Scientist: The target is an AraC effector-binding domain-containing protein from Chitinophagaceae.

Its sequence is: MNIKTYPPLTVLSSIHQTTIAELQKFGPVMAELYAEAGRKSFINGPLHWIYYGMDGNPDTVFTLEIAIPVRKAFLSSRFRVKELDFFKAITFPHEGPWEQLPGSHAQIMERLAENHIPVTNECREVFLNINFAEPEKNMTEIQIGVSPGKTQNRPNARKRLLPVYI

The starting minibinder, 70 residues long, is: GMTLEEYKKELKKLYKEAWESDDPEPIVKEILKTAEELFDLAKKEGKYGAIAFDVNKELAFYEVYLAKRR

A model of the two together, with the target as the first chain:
């Protein structure tokens, strides 16, 4: 397991309360984010899907932040340009079809339990490469937030994403 | 009837066909229908959460990337 601290990022961001069943609805939101970021500032990195409190349960309402890194701040009528804070996370790359991600997460759940590493409720998927014609070439970096403080292995444990996905 | 894995395989095939088609709209309708059938089966088998998370995310991203082709 590799722990990294990611520097702040300026992003064009859209934030939503949602469930697993509703995730399809964010296609148009992403399309508008891409269109606006392309017109107003240069896109400066890969798309992020940031989950707060997602636990894999289809009944859970969680926060989804969809964020595109941008080179500089600008005004947006629909979206927010903001700075994501420093993010300390356990990190792993995943190459291949997204349907294989749950297996990788099961292994990480075992490693977290063995090491008593306290995690936060924040998880990020960074889509380094997306290829619908050849899903085996997808590259997704999973970043699971870790607490820097005096916590045991269960802060946000009930709301962690890991039992089903991520 | 089809299994969960057979539905997932059919979706991958349909994504590829729609991506390569000059007229993807009929294929997108078939994708959505196939996804609904997969979700119904996944609920019966107690696997809806993981499958819906993957599939609904794929549908959202597919829509973006298909639209960018136009």
């Amino acid at each position: 397991m590799n722990i990294k601290t990611y520097p702040p990022l300026t992003v064009l961001s859209s934030i939503h309360q949602t469930t697993i069943a509703e995730l399809q609805k964010f296609g148009p939101v992403m399309a508008e984010l891409y269109a606006e970021a392309g017109r107003k500032s240069f896109i400066n990195g890969p798309l992020h899907w940031i989950y707060y409190g997602m636990d894999g349960n289809p009944d859970t309402v969680f926060t989804l932040e969809i964020a595109i890194p941008v080179r500089k701040a600008f005004l947006s009528s629909r979206f927010r340009v903001k700075e994501l804070d420093f993010f300390k996370a356990i990190t792993f790359p995943h190459e291949g079809p997204w349907e294989q991600l749950p297996g990788s997460h099961a292994q990480i759940m075992e490693r977290l339990a063995e090491n008593h590493i306290p995690v936060t409720n924040e998880c990020r998927e960074v889509f380094l490469n997306i290829n619908f014609a050849e899903p085996e070439k997808n590259m997704t970096e999973i970043q699971i937030g870790v607490s820097p403080g005096k916590t045991q292995n269960r802060p946000n444990a009930r709301k962690r994403l890991l039992p089903v996905y991520i | 009837g089809m299994t969960l894995e057979e539905y997932k395989k059919e979706l991958k095939k349909l994504y590829k066909e729609a991506w390569e088609s000059d007229d993807p709209e009929p294929i997108v309708k078939e994708i959505l229908k196939t996804a609904e059938e997969l979700f119904d089966l996944a609920k019966k088998e107690g696997k809806y959460g993981a499958i819906a998370f993957d599939v609904n995310k794929e549908l959202a991203f597919y829509e973006v990337y298909l639209a960018k082709r136009r």

What is the site like?

Colleague: It combines strands carrying the target's Trp49, Tyr51, Glu125 and Phe127, helices carrying Gln24, Met30, Tyr34, Trp98 and Glu99, and loops carrying Pro58 and Phe132. The binder lays its third helix against this largely hydrophobic surface, with some help from its first. All the structures and outcomes here are computed predictions, not laboratory measurements.

Scientist: Let's compare each variant with the best design so far, the incumbent. What does Y62F do in the third helix?

Colleague: It is predicted to strengthen binding, and it becomes the incumbent. The binder's Tyr62 rests against the target's Phe132, and Phe62 keeps that contact. Dropping the hydroxyl may suit such a nonpolar neighbour, though the contacts alone don't explain the gain.

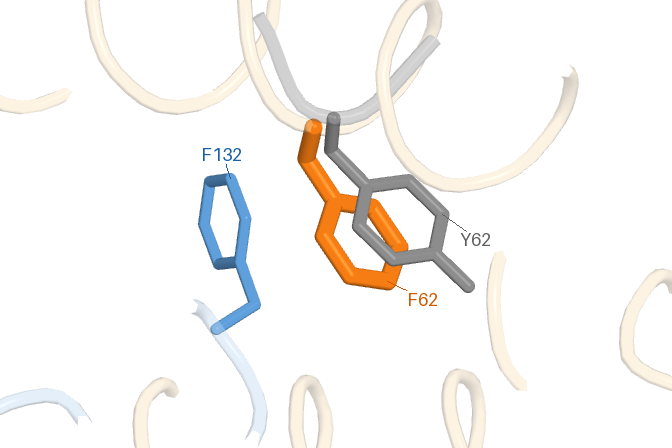
Y62F beside the target's Phe132, with the old side chain in gray, the new one in orange and target residues in blue. The close-ups each come from a single predicted structure, whose polar contacts are dashed; the description keeps to bonds found in a majority of the models.

Scientist: What about K16R/L59Y, with one edit in the first helix and one in the third?

Colleague: That pair is predicted to weaken binding greatly, so it is dropped. In the incumbent, Lys16 grazes the target's Ala133 and Leu59 lies against its Gln24. The variant cannot be placed reliably on the target. A bulky tyrosine might fit poorly at position 59, but the two edits can't be judged separately.

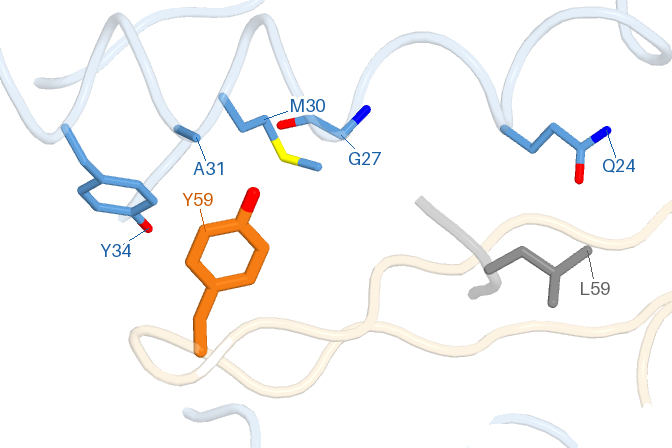
L59Y laid onto the incumbent's pose, with the target's Gln24, Gly27, Met30, Ala31 and Tyr34.

Scientist: And Y48H, near the start of the third helix?

Colleague: Predicted binding weakens sharply, and Tyr48 stays. Its ring sits against the target's Pro58, whereas with histidine the whole binding arrangement becomes uncertain. Aromatic rings often stack well on proline, so I infer that the smaller, more polar ring holds this end of the helix less well.

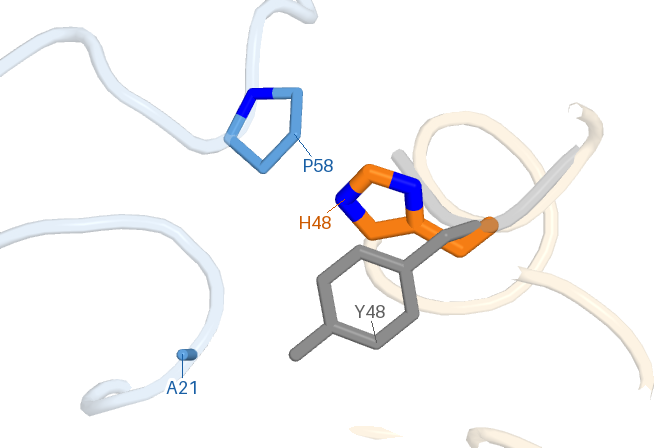
Y48H superimposed on the incumbent's pose, near the target's Ala21 and Pro58.

Scientist: Suppose the third helix takes two leucines, E58L/F62L.

Colleague: Binding is predicted to weaken, so neither is kept. Leu58 meets the target's Trp98 just as Glu58 does, but Leu62 loses the contact that Phe62 makes with the target's Phe132 and finds no steady replacement. That suggests position 62 needs the reach of a ring, although the edit at 58 may contribute.

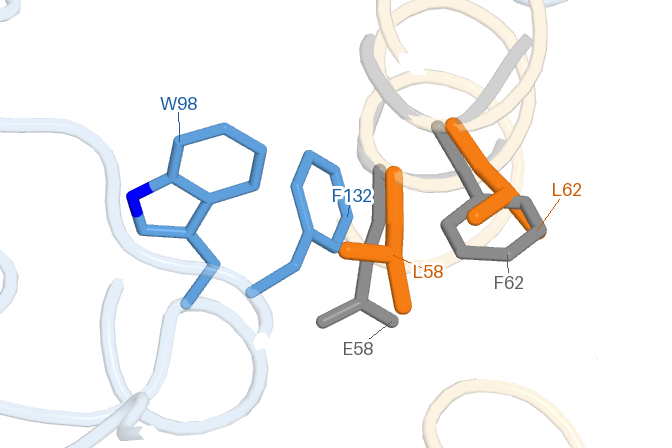
E58L/F62L with the target's Trp98 and Phe132.

Scientist: What happens with D54G, earlier in that helix?

Colleague: This edit is predicted to strengthen binding and joins Y62F in the incumbent. Asp54 touches the target's Glu99 in the starting design but has no steady partner once Phe62 is present. Gly54 just brushes the target's Trp98, Glu99 and Pro102. Elsewhere, the binder's Lys8 gains a salt bridge to Glu99, its Phe53 reaches Pro102, and its Lys57 hydrogen bonds to the target's Tyr51. Glycine usually costs helix stability, but removing the side chain here may let the neighbours settle closer.

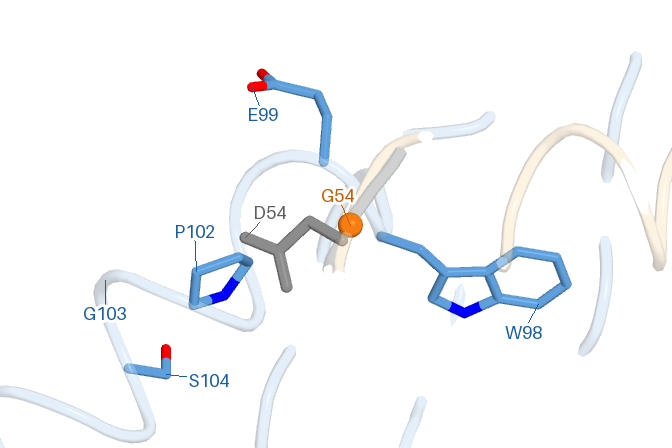
D54G with the target's Trp98, Glu99, Pro102, Gly103 and Ser104.

Scientist: How does K68Q fare, near the binder's C-terminus?

Colleague: Predicted binding is essentially unchanged, and the incumbent stands. Lysine and glutamine both only skim the target's Tyr34, so the charge here seems to matter little.

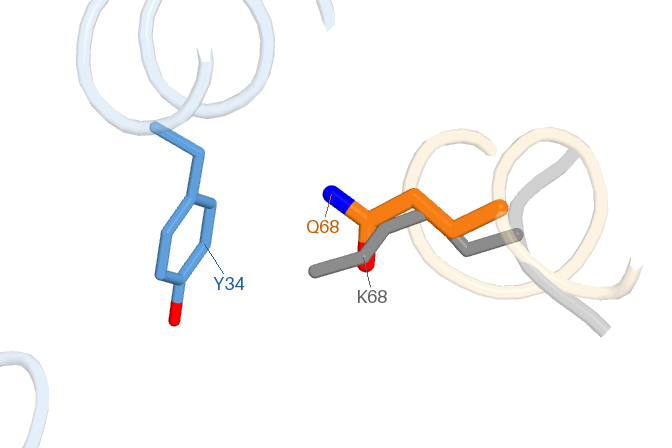
K68Q next to the target's Tyr34.

Scientist: And a hydrophobic residue there, K68L?

Colleague: It makes no clear difference to predicted binding, so Lys68 remains. Leucine lies more fully against the target's Tyr34 than lysine does, but an added contact this near the helix end is apparently worth little.

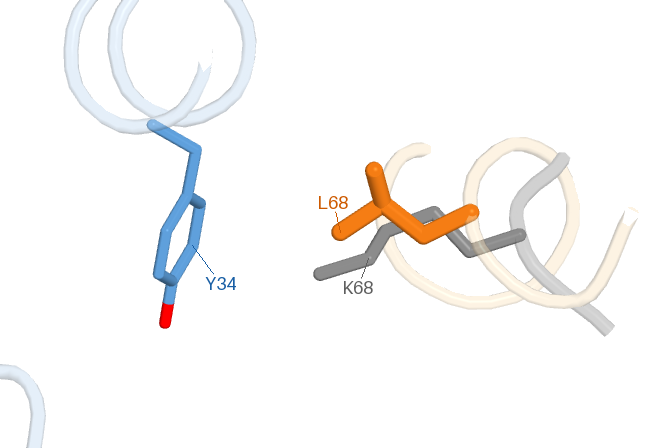
K68L next to the target's Tyr34.

Scientist: What about Y48Q/N56D, both in the third helix?

Colleague: The pair is predicted to weaken binding severely and is set aside. In the incumbent, Tyr48 lies against the target's Ala21 and Pro58. The binder's Asn56 hydrogen bonds to the backbone of the target's Ile20 and Ala21 while touching its Leu23 and Gln24. The variant has no dependable position on the target. Glutamine removes the ring, and aspartate lacks asparagine's ability to donate hydrogen bonds, so either edit or both could be responsible.

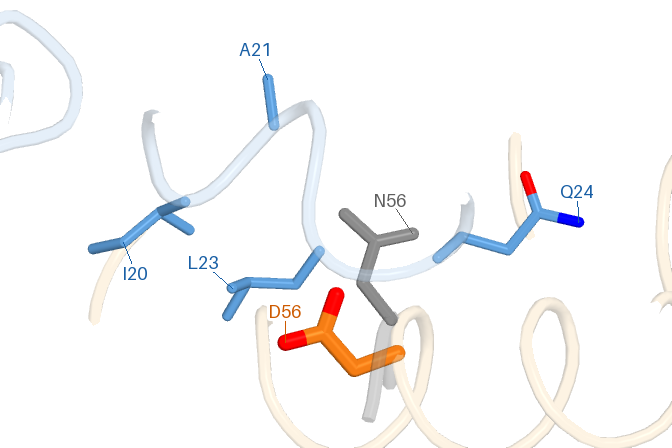
N56D overlaid on the incumbent's pose, with the target's Ile20, Ala21, Leu23 and Gln24.

Scientist: What does K12R/W19Q do in the first helix?

Colleague: Together they are predicted to strengthen binding, and both are carried forward. Lys12, paired with the target's Glu99 at the start, has no lasting contact in the incumbent. Arg12 lies against the target's Pro135 and forms a salt bridge with its Glu136. Meanwhile, Gln19 only grazes the target's Phe132 and Ala133, where Trp19 sits snugly. The binder's Tyr15 and Lys16 take up those contacts, and its Phe53 gains the target's Leu101.

Some contacts with the target go: the binder's Lys57 leaves Leu101, its Val64 leaves Ala31, and its Glu58 loses a hydrogen bond to the Glu99 backbone. Arginine's reach and the removal of a bulky ring may together let the first helix reseat, but neither edit can be credited alone.

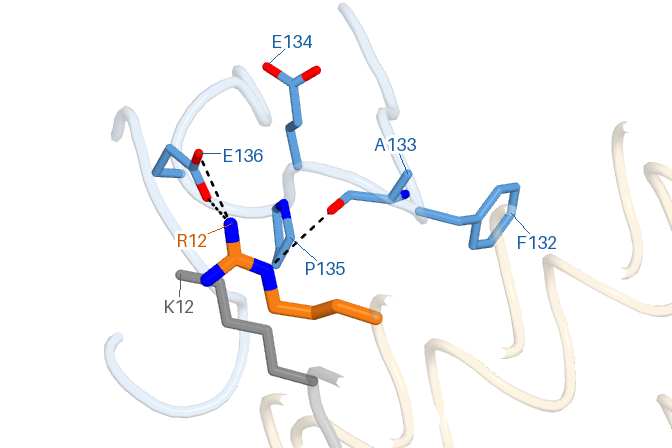
K12R with the target's Phe132, Ala133, Glu134, Pro135 and Glu136.

Scientist: Back in the third helix, how does F61H compare?

Colleague: Binding is predicted to stay about the same, and Phe61 is retained. It occupies a hydrophobic pocket formed by the target's Met30, Leu47, Trp49, Trp98, Phe127, Ile130 and Phe132. Histidine keeps all but Leu47 and Trp49. The binder's Ala60 picks up Trp49, while its Glu58 comes close to the like-charged Glu99 of the target. The smaller ring seems to fill enough of the pocket despite its polarity.

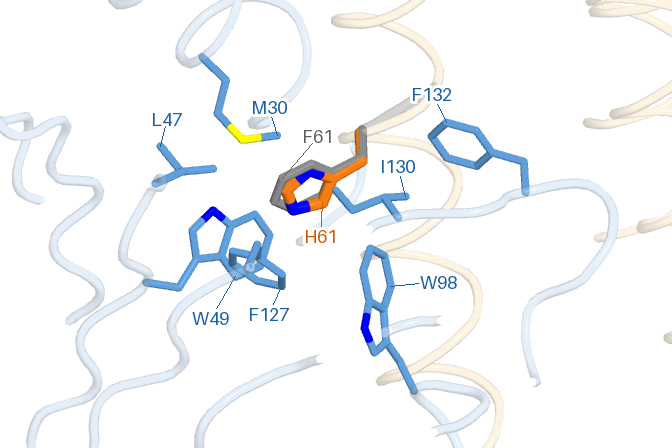
F61H among the target's Met30, Leu47, Trp49, Trp98, Phe127, Ile130 and Phe132.

Scientist: And A52S/E63D, in the same helix?

Colleague: Those edits are predicted to weaken binding by a wide margin, so the incumbent holds. Its Ala52 lightly touches the target's Ile20, and its Glu63 rests on the target's Gly27 and Pro28. How the variant would sit is unclear. Serine and aspartate both favor helices less than the residues they replace, which might unsettle the main binding helix, but their effects aren't separated.

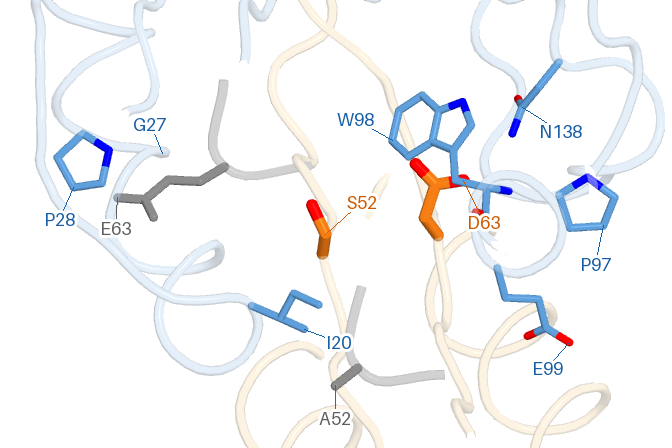
A52S/E63D laid onto the incumbent's pose, with the target's Ile20, Gly27, Pro28, Pro97, Trp98, Glu99 and Asn138.

Scientist: What does E63Q do by itself?

Colleague: It leaves predicted binding much as it is and isn't adopted. Gln63 keeps the contact with the target's Gly27, gives up its Pro28, and hydrogen bonds to the backbone of its Gln24. The negative charge appears dispensable when the side chain's length is preserved.

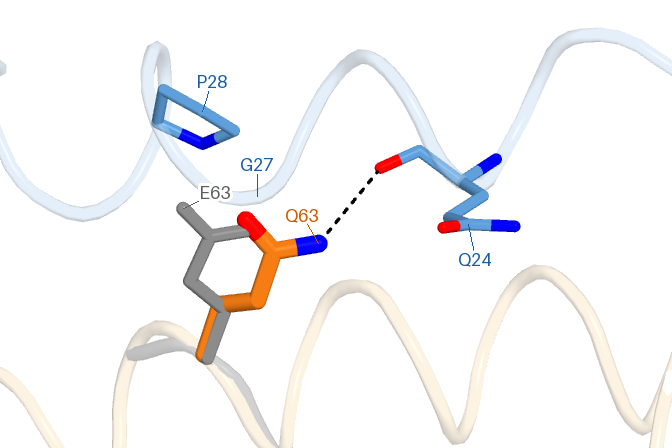
E63Q with the target's Gln24, Gly27 and Pro28.

Scientist: How about Y15F, in the first helix?

Colleague: No real change in binding is predicted, so Tyr15 stays. Either ring lies against the target's Phe132, suggesting that the hydroxyl adds little. The binder's Arg12 trades its salt bridge with the target's Glu136 for a hydrogen bond to the Phe132 backbone.

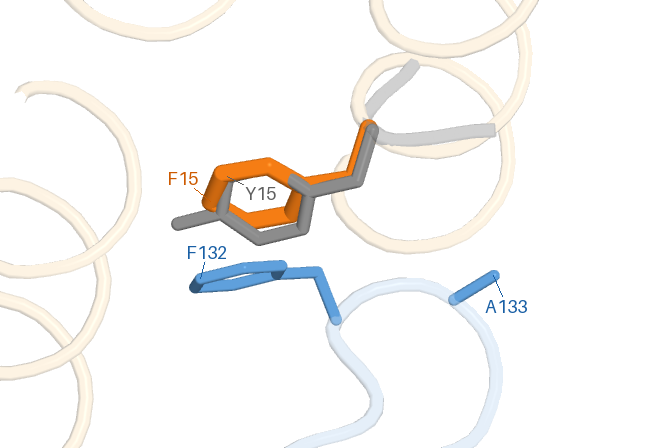
Y15F beside the target's Phe132 and Ala133.

Scientist: Returning to the pocket, what about F61L?

Colleague: Predicted binding holds roughly level, and the incumbent keeps Phe61. Leucine still reaches the target's Met30, Trp98, Phe127 and Phe132, but not its Leu47, Trp49 or Ile130. Taken with histidine, this suggests that the pocket tolerates being only partly filled, even without a ring.

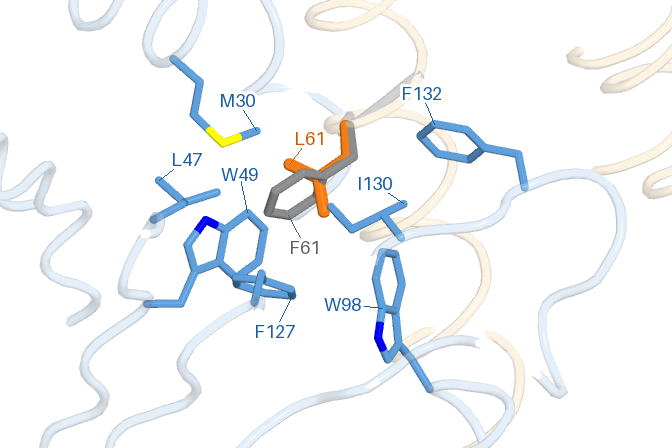
F61L among the target's Met30, Leu47, Trp49, Trp98, Phe127, Ile130 and Phe132.

Scientist: And V64M, a turn further along?

Colleague: It is predicted to neither strengthen nor weaken binding appreciably, so Val64 remains. Valine meets the target's Gly27, Met30 and Tyr34. Methionine exchanges Gly27 for Ala31, and the binder's Glu63 also loses Gly27. The longer side chain seems to shift the contacts without improving the fit.

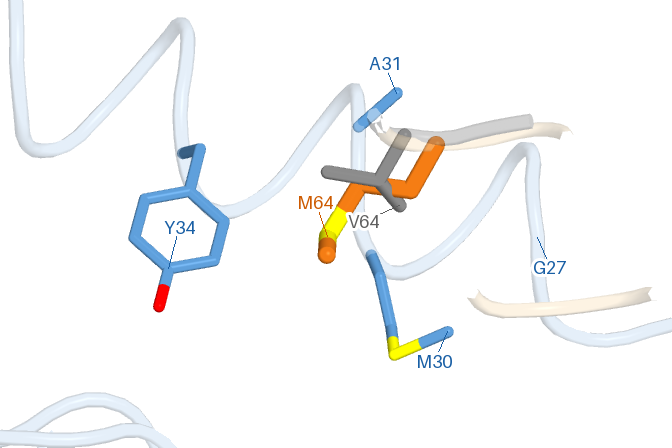
V64M with the target's Gly27, Met30, Ala31 and Tyr34.

Scientist: What happens with G54K, earlier in the third helix?

Colleague: Lysine there is predicted to weaken binding greatly, and Gly54 stays. Lys54 presses against the target's Trp98 and Glu99, which glycine only brushes. Although the binder's Val64 regains the target's Ala31, other contacts with the target go: Phe53 loses Leu101, Tyr65 loses Phe132, and Lys57 loses its hydrogen bond to Tyr51. Since glycine outperforms both aspartate and lysine, I infer that space matters more here than charge.

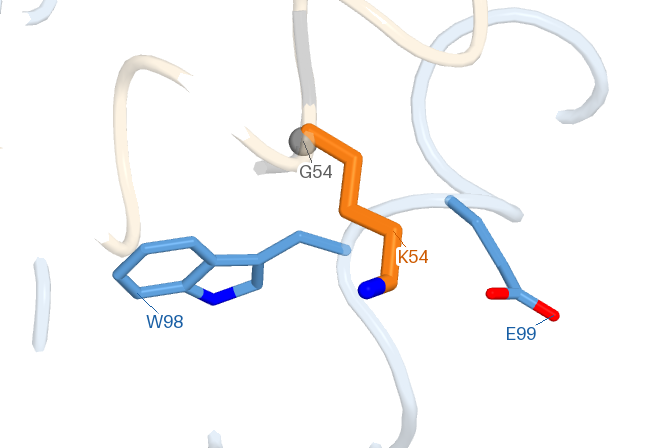
G54K beside the target's Trp98 and Glu99.

Scientist: Which design is best overall?

Colleague: The one carrying K12R/W19Q/D54G/Y62F. It is predicted to bind far more strongly than the start, and its interface is modelled with confidence.

Its sequence is: GMTLEEYKKELRKLYKEAQESDDPEPIVKEILKTAEELFDLAKKEGKYGAIAFGVNKELAFFEVYLAKRR

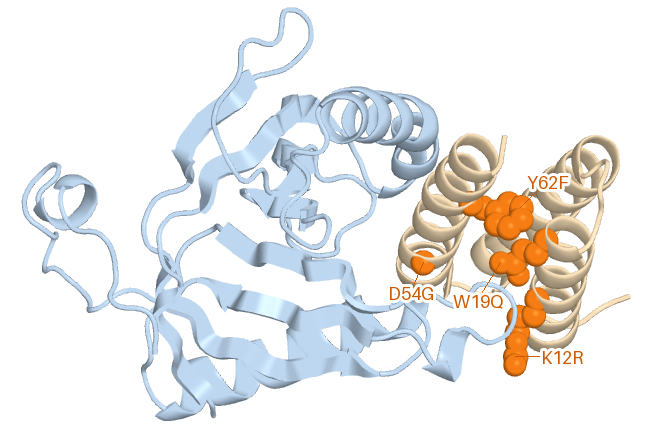
The final complex, with the target in pale blue, the binder in pale orange and the side chains that differ from the start as orange spheres.

Scientist: So what does this target want from a binder?

Colleague: The predictions favor a closely seated helix with tyrosine at 48 against the target's Pro58, glycine at 54, and phenylalanine at 62 against the target's Phe132. The modelled interface also rests on the binder's hydrophobic Phe53, its Asn56 bonding to the target's backbone, and its Lys57 pairing with the target's Glu125, though none is varied alone. In the first helix, Arg12 and Gln19 are favored as a pair.

Position 61 occupies the pocket about equally well as phenylalanine, histidine or leucine, and positions 15, 64 and 68 tolerate the alternatives tried, as does 63 with glutamine. The predictions argue against histidine at 48 and a long side chain at 54. They also disfavor K16R/L59Y, E58L/F62L, Y48Q/N56D and A52S/E63D, without settling which edit in each pair costs more.